The binder covers a patch of a HicB family protein from Selenomonas made up of several β-strands, their neighboring loops and part of a helix. The strands present a tyrosine and a phenylalanine, with aspartates toward one side of the patch and nonpolar residues elsewhere around it.

The target sequence, which may represent a single domain, is: MKYNYPAILTPGDGGVYVGFPDLPECFTDGDNMDDAIRMANDALSLCLYEREEHKEEIPKATSADNLPIPQGSFIAIIQADTTPVRKLNEKRSVRKNITIPAYLDTLIKEHHLNLSNFVQNALMKKFRMSSVH

The binder is a nanobody with the starting sequence: QVQLQESGGGLVQAGGSLRLSCAASGTLFRLHATGWYRQAPGKEREFVAAIYTYGNTEYADSVKGRFTISRDNAKNTVYLQMNSLKPEDTAVYYCAVELARRGGMTVDTYWGQGTQVTVSS

Here is the predicted structure of the unmutated complex.
Amino acid sequence: MKYNYPAILTPGDGGVYVGFPDLPECFTDGDNMDDAIRMANDALSLCLYEREEHKEEIPKATSADNLPIPQGSFIAIIQADTTPVRKLNEKRSVRKNITIPAYLDTLIKEHHLNLSNFVQNALMKKFRMSSVH
Amino acid sequence: QVQLQESGGGLVQAGGSLRLSCAASGTLFRLHATGWYRQAPGKEREFVAAIYTYGNTEYADSVKGRFTISRDNAKNTVYLQMNSLKPEDTAVYYCAVELARRGGMTVDTYWGQGTQVTVSS
Repeated sequence: MKYNYPAILTPGDGGVYVGFPDLPECFTDGDNMDDAIRMANDALSLCLYEREEHKEEIPKATSADNLPIPQGSFIAIIQADTTPVRKLNEKRSVRKNITIPAYLDTLIKEHHLNLSNFVQNALMKKFRMSSVH
Repeated sequence: QVQLQESGGGLVQAGGSLRLSCAASGTLFRLHATGWYRQAPGKEREFVAAIYTYGNTEYADSVKGRFTISRDNAKNTVYLQMNSLKPEDTAVYYCAVELARRGGMTVDTYWGQGTQVTVSS
């Protein structure tokens, strides 16, 4: 599917930060403005693909004229298409950002737990993937 | 590196107010979010509030309408105004800063030392 969302681009001393007010999980950076636009397109396409695949809410894009802009930042309207991402990722693992309590991170390290494997196995069990065909 | 200085905790009677401050210093390029978390003895650390670089805020349901997060970019300081405090708000409050890693949608998280908030009945 095709989408348009406003991004907030914030230049800094090491490049350009990009965030999406409507999609808190969606952020990236670029070395310069041109690179930041390319990175924003890729990040937005991936984030929206993830929401589509998990049947999560896809919020209505905030209109650019209703979006407060922090001092020193810029708005760009970023276009994304989840169809190419879907085709590319059909056999690939996906990255997820999670936050866990610090005491669990300590236990993970002490027990040498592979967190990615643990989460994948738990999700496969939850969705009954391990026994289907 | 990022250093965080929390302040503003203390003892207050139920219905009272406190304002927490989190001053960040160091390299803050790619700042994604600054937030507050809390942990009561014997309980899990829980999310309280966050403010994003793009200006949006989020609140835990338990604090909506009572707590307000704000940021002073000139001072690199985030505030948590806590009003109508309840004994249930008693906890150690931690500031957390999330810096985006280069090229990906992952963060490095930096934690403050925590500040005690105690709400007496």

All structures and binding outcomes described here come from computation, and none is measured. Residues are numbered sequentially along each chain, without an antibody numbering scheme. Each mutant is made from the template, the best design up to that point, and is compared with it.

## Mutant 1: positions 29, 54 and 102

Each binding loop receives an edit: F to K at position 29 in CDR1, Y to I at position 54 in CDR2, and R to K at position 102 in CDR3. Originally, F29 lies against target G12, G14 and G15, Y54 covers target I8, G19 and P21, and R102 forms a salt bridge with target D31.

Predicted affinity is much higher, and this mutant becomes the template. K102 now pairs with target D29 as well as D31, I54 keeps the tyrosine's partners, and K29 only grazes target D13. Backbone hydrogen bonds appear from binder G103 and M105 to target T28 and F27, respectively, although M105 loses some packing and binder N56 loses its bond to target P21. Better anchoring of CDR3 may contribute, but the edits cannot be separated here.

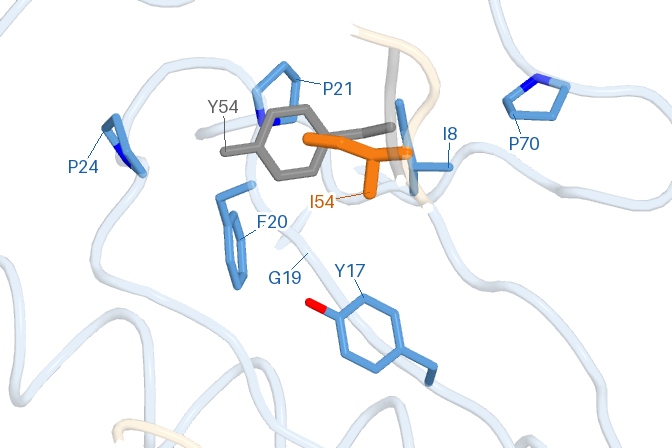
Y to I at position 54 near target I8, G19 and P21, with the old side chain gray, the new one orange and target residues blue. Only one of the repeated predictions is pictured each time, with dashes for its possible hydrogen bonds; the text counts only contacts that most of the models share.

## Mutant 2: positions 31, 55 and 103

The edits are L to E at position 31, G to W at position 55 and G to L at position 103. L31 and G55 lightly touch target Y17 and P70, respectively, while the G103 backbone hydrogen-bonds to target T28 and D29.

The combination is computed to be strongly unfavorable. No reliable bound structure emerges, so crowding at either former glycine, or repulsion between the glutamate and target D29, remains conjecture.

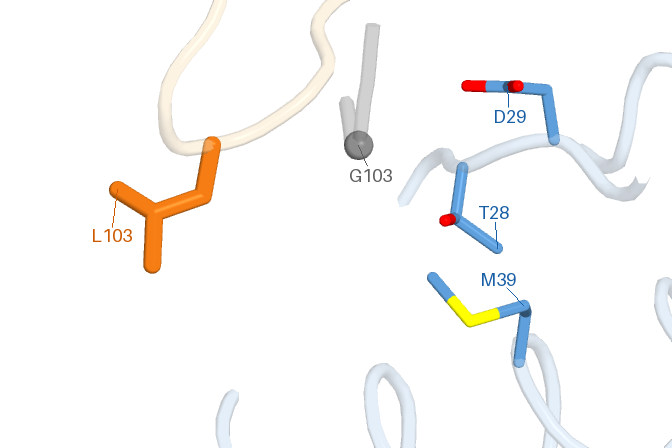
G to L at position 103, overlaid on the template's pose beside target T28, D29 and M39.

## Mutant 3: position 31

The sole edit is L to R at position 31, where the CDR1 leucine brushes target Y17. Predicted affinity is far lower, and the binder cannot be placed with confidence. Since the leucine makes so little contact, its role may be to support the shape of CDR1, which a charged residue could disturb.

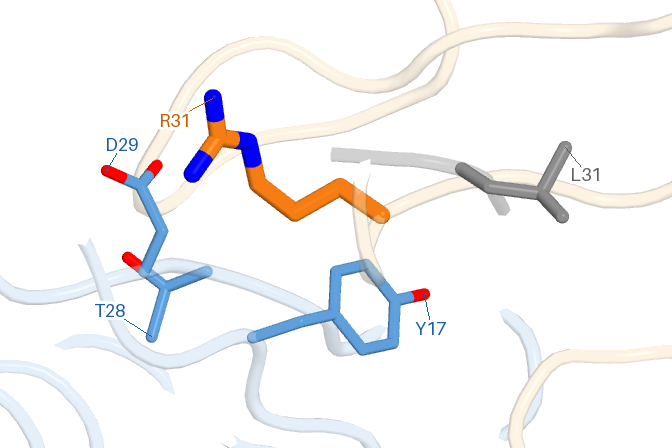
L to R at position 31, overlaid on the template's pose near target Y17, T28 and D29.

## Mutant 4: position 104

In CDR3, G to I at position 104 replaces a glycine that skims target F27, T28 and D29. The edit is computed to be very unfavorable. The isoleucine reaches target D42 and A43, and CDR1 gains contacts, but binder K102 loses its salt bridge to target D29 and CDR2 loses packing against target I8 and T10. The added bulk probably shifts the binder on the strands.

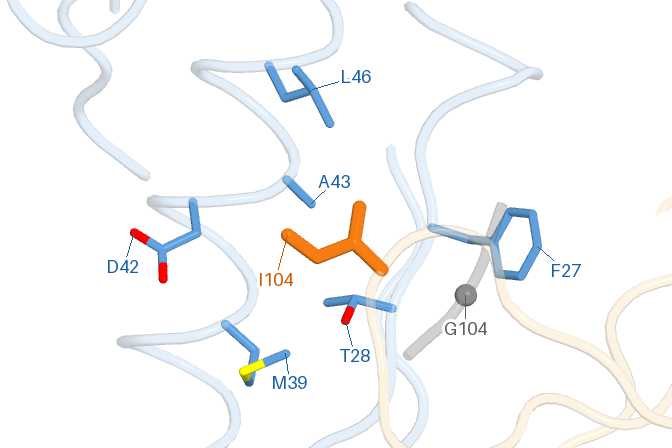
G to I at position 104, with target F27, T28, D42 and A43.

## Mutant 5: positions 54, 102 and 106

Two reversions, I to Y at position 54 and K to R at position 102, accompany T to S at position 106. I54 rests on target I8, G19 and P21, K102 pairs with target D29 and D31, and T106 grazes target F27.

The result is a much lower predicted affinity, without a dependable pose. This fits a contribution from I54 or K102 in mutant 1, though the serine could also be responsible.

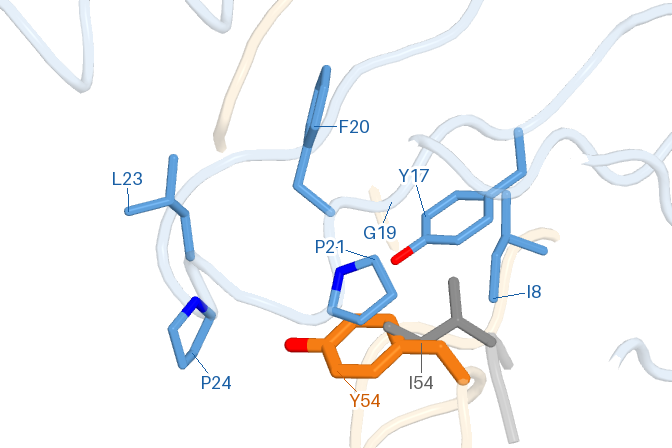
I to Y at position 54, with target I8, G19 and P21.

## Mutant 6: positions 32, 102 and 104

This mutant combines H to T at position 32, K to I at position 102 and G to R at position 104. H32 hydrogen-bonds to target Y17 and lies against target F27, K102 bridges to target D29 and D31, and G104 sits lightly on the target strand.

Together they are computed to be highly unfavorable, and the binding geometry is uncertain. Each edit is suspect: threonine may be too short to replace histidine, isoleucine cannot form salt bridges, and arginine needs far more room than glycine.

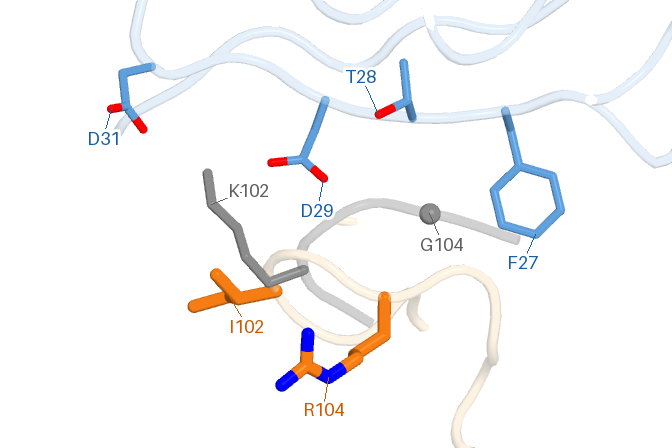
K to I at position 102 and G to R at position 104, overlaid on the template's pose by target F27, T28, D29 and D31.

## Mutant 7: position 30

R to K at position 30 keeps the positive charge of a CDR1 residue that leans on target D29. Predicted affinity is lower. The lysine retains that contact and adds a salt bridge to the same aspartate, while binder A100 and M105 gain packing, so the contacts do not explain the decline.

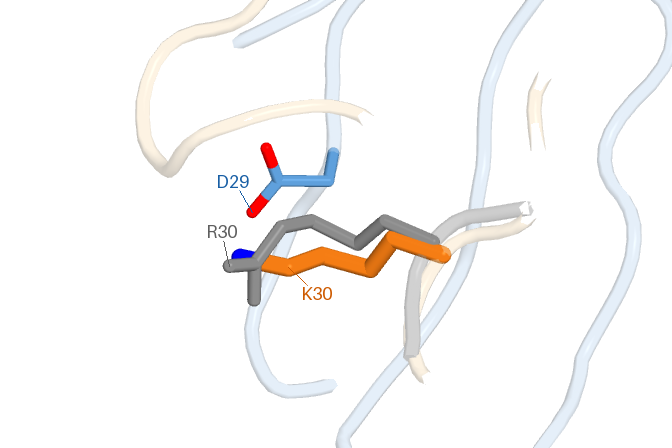
R to K at position 30 beside target D29, with the template overlaid on the mutant's pose.

## Mutant 8: position 101

R to N at position 101 removes a CDR3 charge that has only marginal contact with target D29. Predicted affinity is essentially unchanged, and the template is kept. The asparagine is equally peripheral, which suggests that this charge contributes little despite the acidic surface nearby.

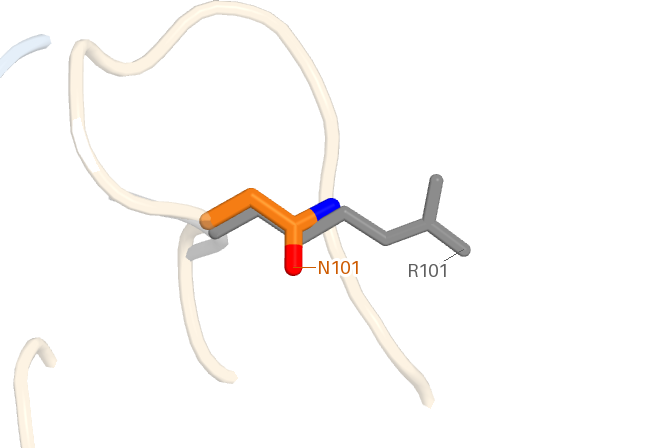
R to N at position 101, with no target residue close enough to be drawn.

## Mutant 9: position 55

In CDR2, G to R at position 55 alters a residue that just reaches target P70. This edit is computed to be strongly unfavorable and leaves no trustworthy pose. Glycine permits backbone angles that other residues resist, so the loop may need it in order to turn, or may lack space for a side chain.

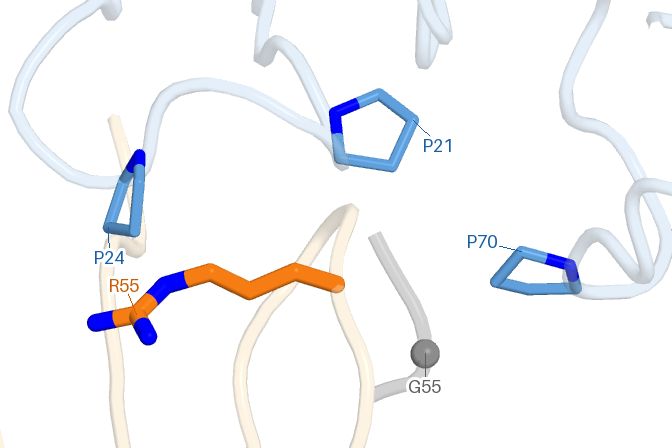
G to R at position 55, overlaid on the template's pose near target P21, P24 and P70.

## Mutant 10: position 30

R to L at position 30 puts a nonpolar side chain in place of the arginine lying against target D29. The edit is computed to be favorable and is carried forward in the new template.

L30 contacts target G14, Y17 and D29, and its backbone hydrogen-bonds to that of target D13. Binder K29 gains packing with target G14, as does binder A100 with target Y17, while binder G103 loses its bond to target T28. A compact hydrophobic group seems to fit between the target's loop and tyrosine better than arginine or lysine does.

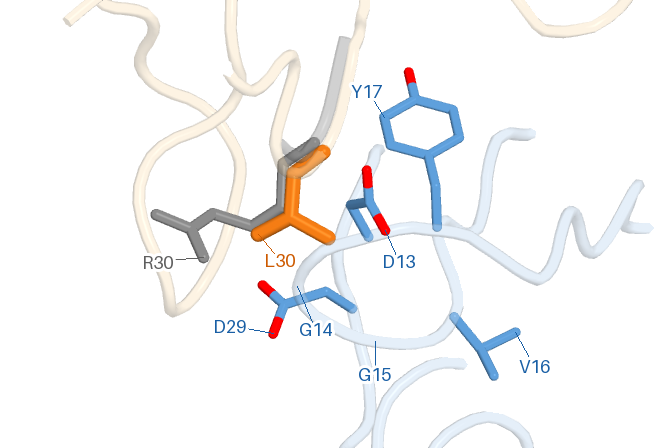
R to L at position 30, with target D13, G14, Y17 and D29.

## Mutant 11: position 29

K to F at position 29 restores the starting residue where the lysine now contacts target D13 and G14. The mutant has a lower predicted affinity. Phenylalanine keeps these partners, but binder T27 loses contact with target D13, and binder L30 with target G14. Lysine plausibly suits this acidic loop better, even without a modelled salt bridge.

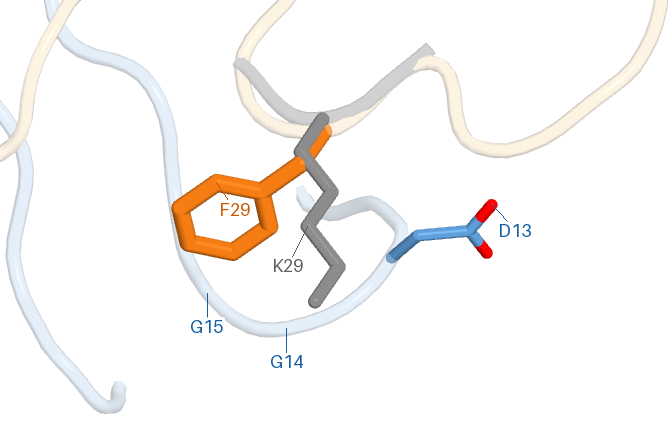
K to F at position 29, with target D13, G14 and G15.

## Mutant 12: positions 28, 55 and 101

Here the edits are L to F at position 28, G to L at position 55 and R to F at position 101. The old residues make only glancing contact with target D13, P70 and D29, respectively.

Predicted affinity is far lower, and no convincing complex is modelled. Given mutant 9, losing G55 is a likely cause, although neither phenylalanine is tested alone.

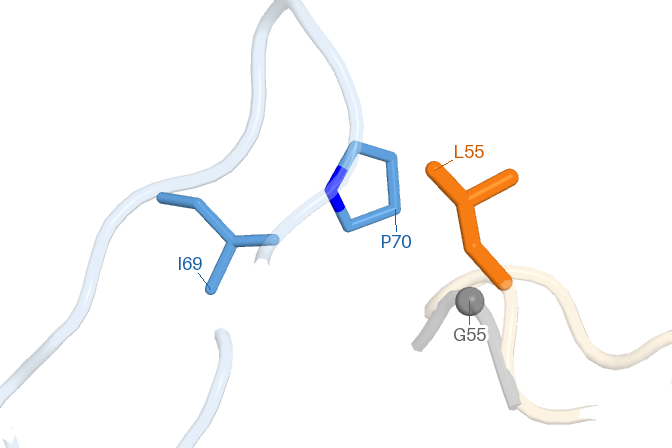
G to L at position 55, overlaid on the template's pose beside target I69 and P70.

## Mutant 13: positions 54, 103 and 107

I to S at position 54 joins G to Y at position 103 and V to I at position 107. I54 covers target I8, G19 and P21, the G103 backbone bonds to target D29, and V107 rests on target F27.

The set is computed to be very unfavorable, with the binder's placement unresolved. Serine offers less nonpolar surface and tyrosine could crowd the target strand, but no single edit can be blamed.

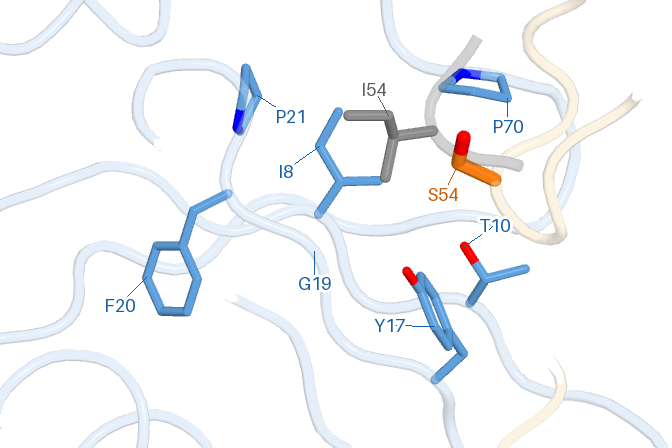
I to S at position 54, with target I8, Y17, G19 and P21.

## Mutant 14: positions 30, 103 and 105

The edits are L to K at position 30, G to T at position 103 and M to F at position 105. L30 engages target D13, G14, Y17 and D29, and G103 bonds to target D29. M105 pairs its backbone with that of target F27 and lies against target helix residues A43 and C47.

Predicted affinity is much lower. F105 contacts target F27, A43, L46 and C47, yet the backbone hydrogen bonds at the edited positions vanish. K30 forms a salt bridge with target D29 while binder K102 loses its own. Broader packing apparently cannot offset these losses.

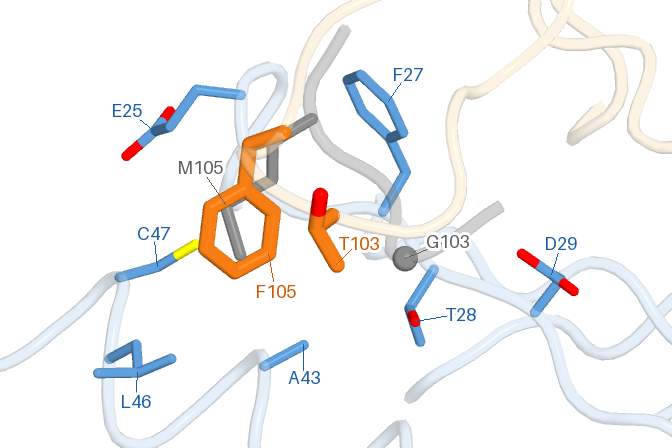
M to F at position 105 and G to T at position 103, with target F27, D29, A43, L46 and C47.

## Mutant 15: position 102

K to Q at position 102 neutralizes the lysine paired with target D29 and D31. This single edit is computed to be strongly unfavorable. Glutamine still touches target D29, but the salt bridges are gone, as is the backbone bond between binder M105 and target F27. The positive charge probably helps hold CDR3 against the strand.

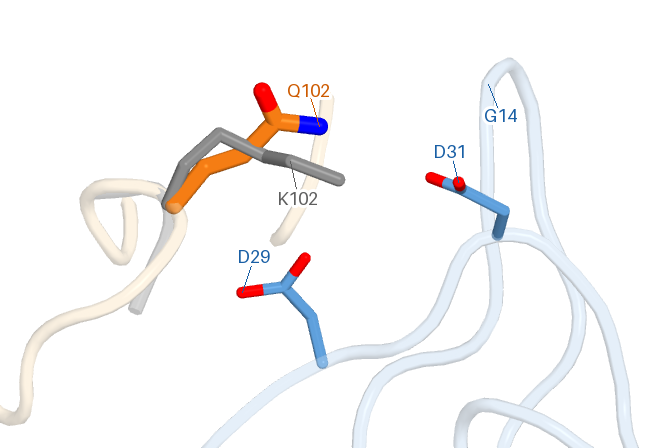
K to Q at position 102, with target G14, D29 and D31.

## Mutant 16: positions 29, 53 and 55

This mutant carries K to G at position 29, T to M at position 53 and G to N at position 55. In the template, K29 contacts target D13 and G14, T53 contacts target T10 and Y17, and G55 grazes target P70.

A far lower predicted affinity results. M53 keeps the threonine's partners and N55 settles against target P70, but G29 scarcely reaches the target loop, where binder T27 and L30 also lose contacts. Both a loosened CDR1 and the loss of G55 may contribute.

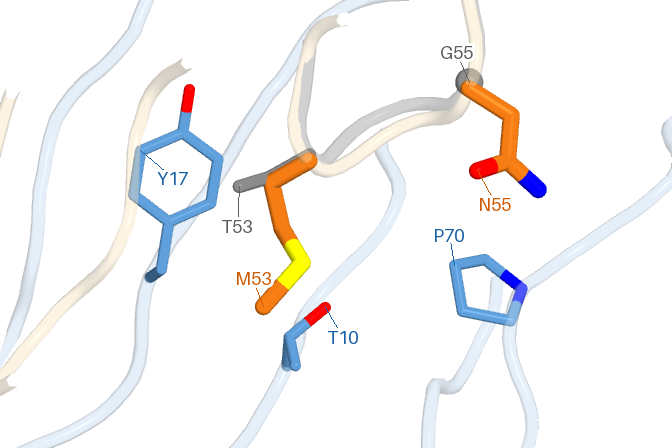
T to M at position 53 and G to N at position 55 near target T10, Y17 and P70, with the template overlaid on the mutant's pose.

## Mutant 17: position 103

G to D at position 103 changes only the glycine whose backbone bonds to target D29. Predicted affinity is much lower. The aspartate finds no stable partner, and binder L30 loses its packing against target G14 and Y17. Charge repulsion may play a part, but mutants containing leucine, tyrosine or threonine here also fare poorly, suggesting that a side chain obstructs the backbone's approach.

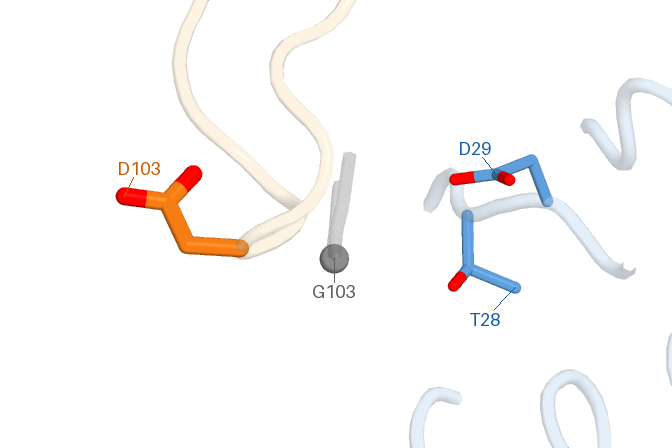
G to D at position 103, with target T28 and D29.

## Mutant 18: position 28

L to E at position 28 introduces an acid where the CDR1 leucine brushes target D13. The edit is computed to be highly unfavorable. Glutamate makes no lasting contact, binder T27 and L30 lose packing against the target loop, and binder M105 loses its backbone bond to target F27. The leucine may brace CDR1, or the new charge may be repelled by target D13.

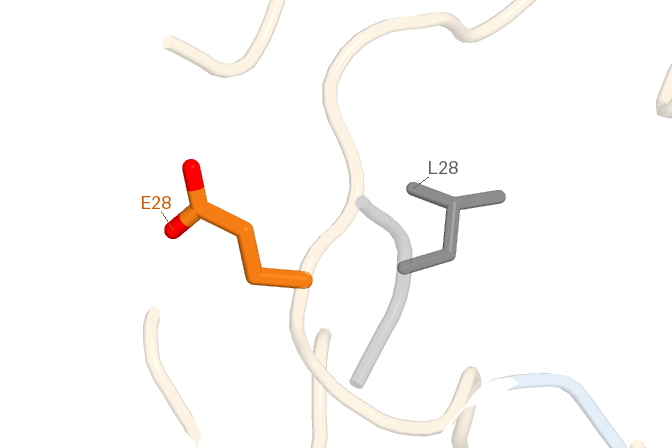
L to E at position 28, with the template overlaid on the mutant's pose and no target residue near enough to be drawn.

## What the predictions favor

The best design overall is mutant 10, whose predicted affinity is much higher than that of the starting nanobody and whose interface is modelled with confidence. It carries F to K at position 29, R to L at position 30, Y to I at position 54 and R to K at position 102.

Its sequence is: QVQLQESGGGLVQAGGSLRLSCAASGTLKLLHATGWYRQAPGKEREFVAAIYTIGNTEYADSVKGRFTISRDNAKNTVYLQMNSLKPEDTAVYYCAVELARKGGMTVDTYWGQGTQVTVSS

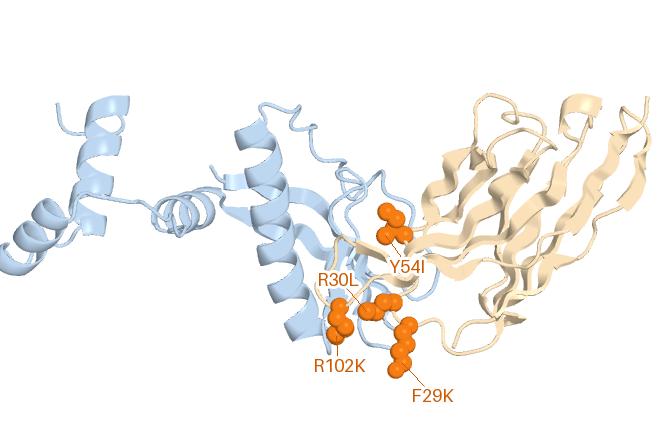
The whole final complex, with the target pale blue, the binder pale orange and side chains that differ from the start as orange spheres.

The predictions favor a CDR3 that lies close along the target strand, with backbone hydrogen bonds from binder G103 and M105 and a lysine at position 102 to meet target D29 and D31. In CDR1, they favor lysine at position 29 beside target D13 and a compact hydrophobic residue, leucine, at position 30. Binder H32, T53, A100 and V107 cover the target aromatics Y17 and F27, while binder I54 and M105 supply nonpolar surface near target P21 and the helix, respectively. No single edit tests these packing positions, so their best side chains are less certain.

The predictions disfavor replacing the binder glycines at positions 55, 103 and 104, putting glutamate at position 28 or arginine at position 31 in place of leucine, and neutralizing position 102. Several of these residues hardly touch the target, so sparse contact does not mean that a position is free to change. Nor does an added salt bridge or a larger side chain ensure higher predicted affinity: this surface appears to favor well-placed positive charge on loops that keep their close fit.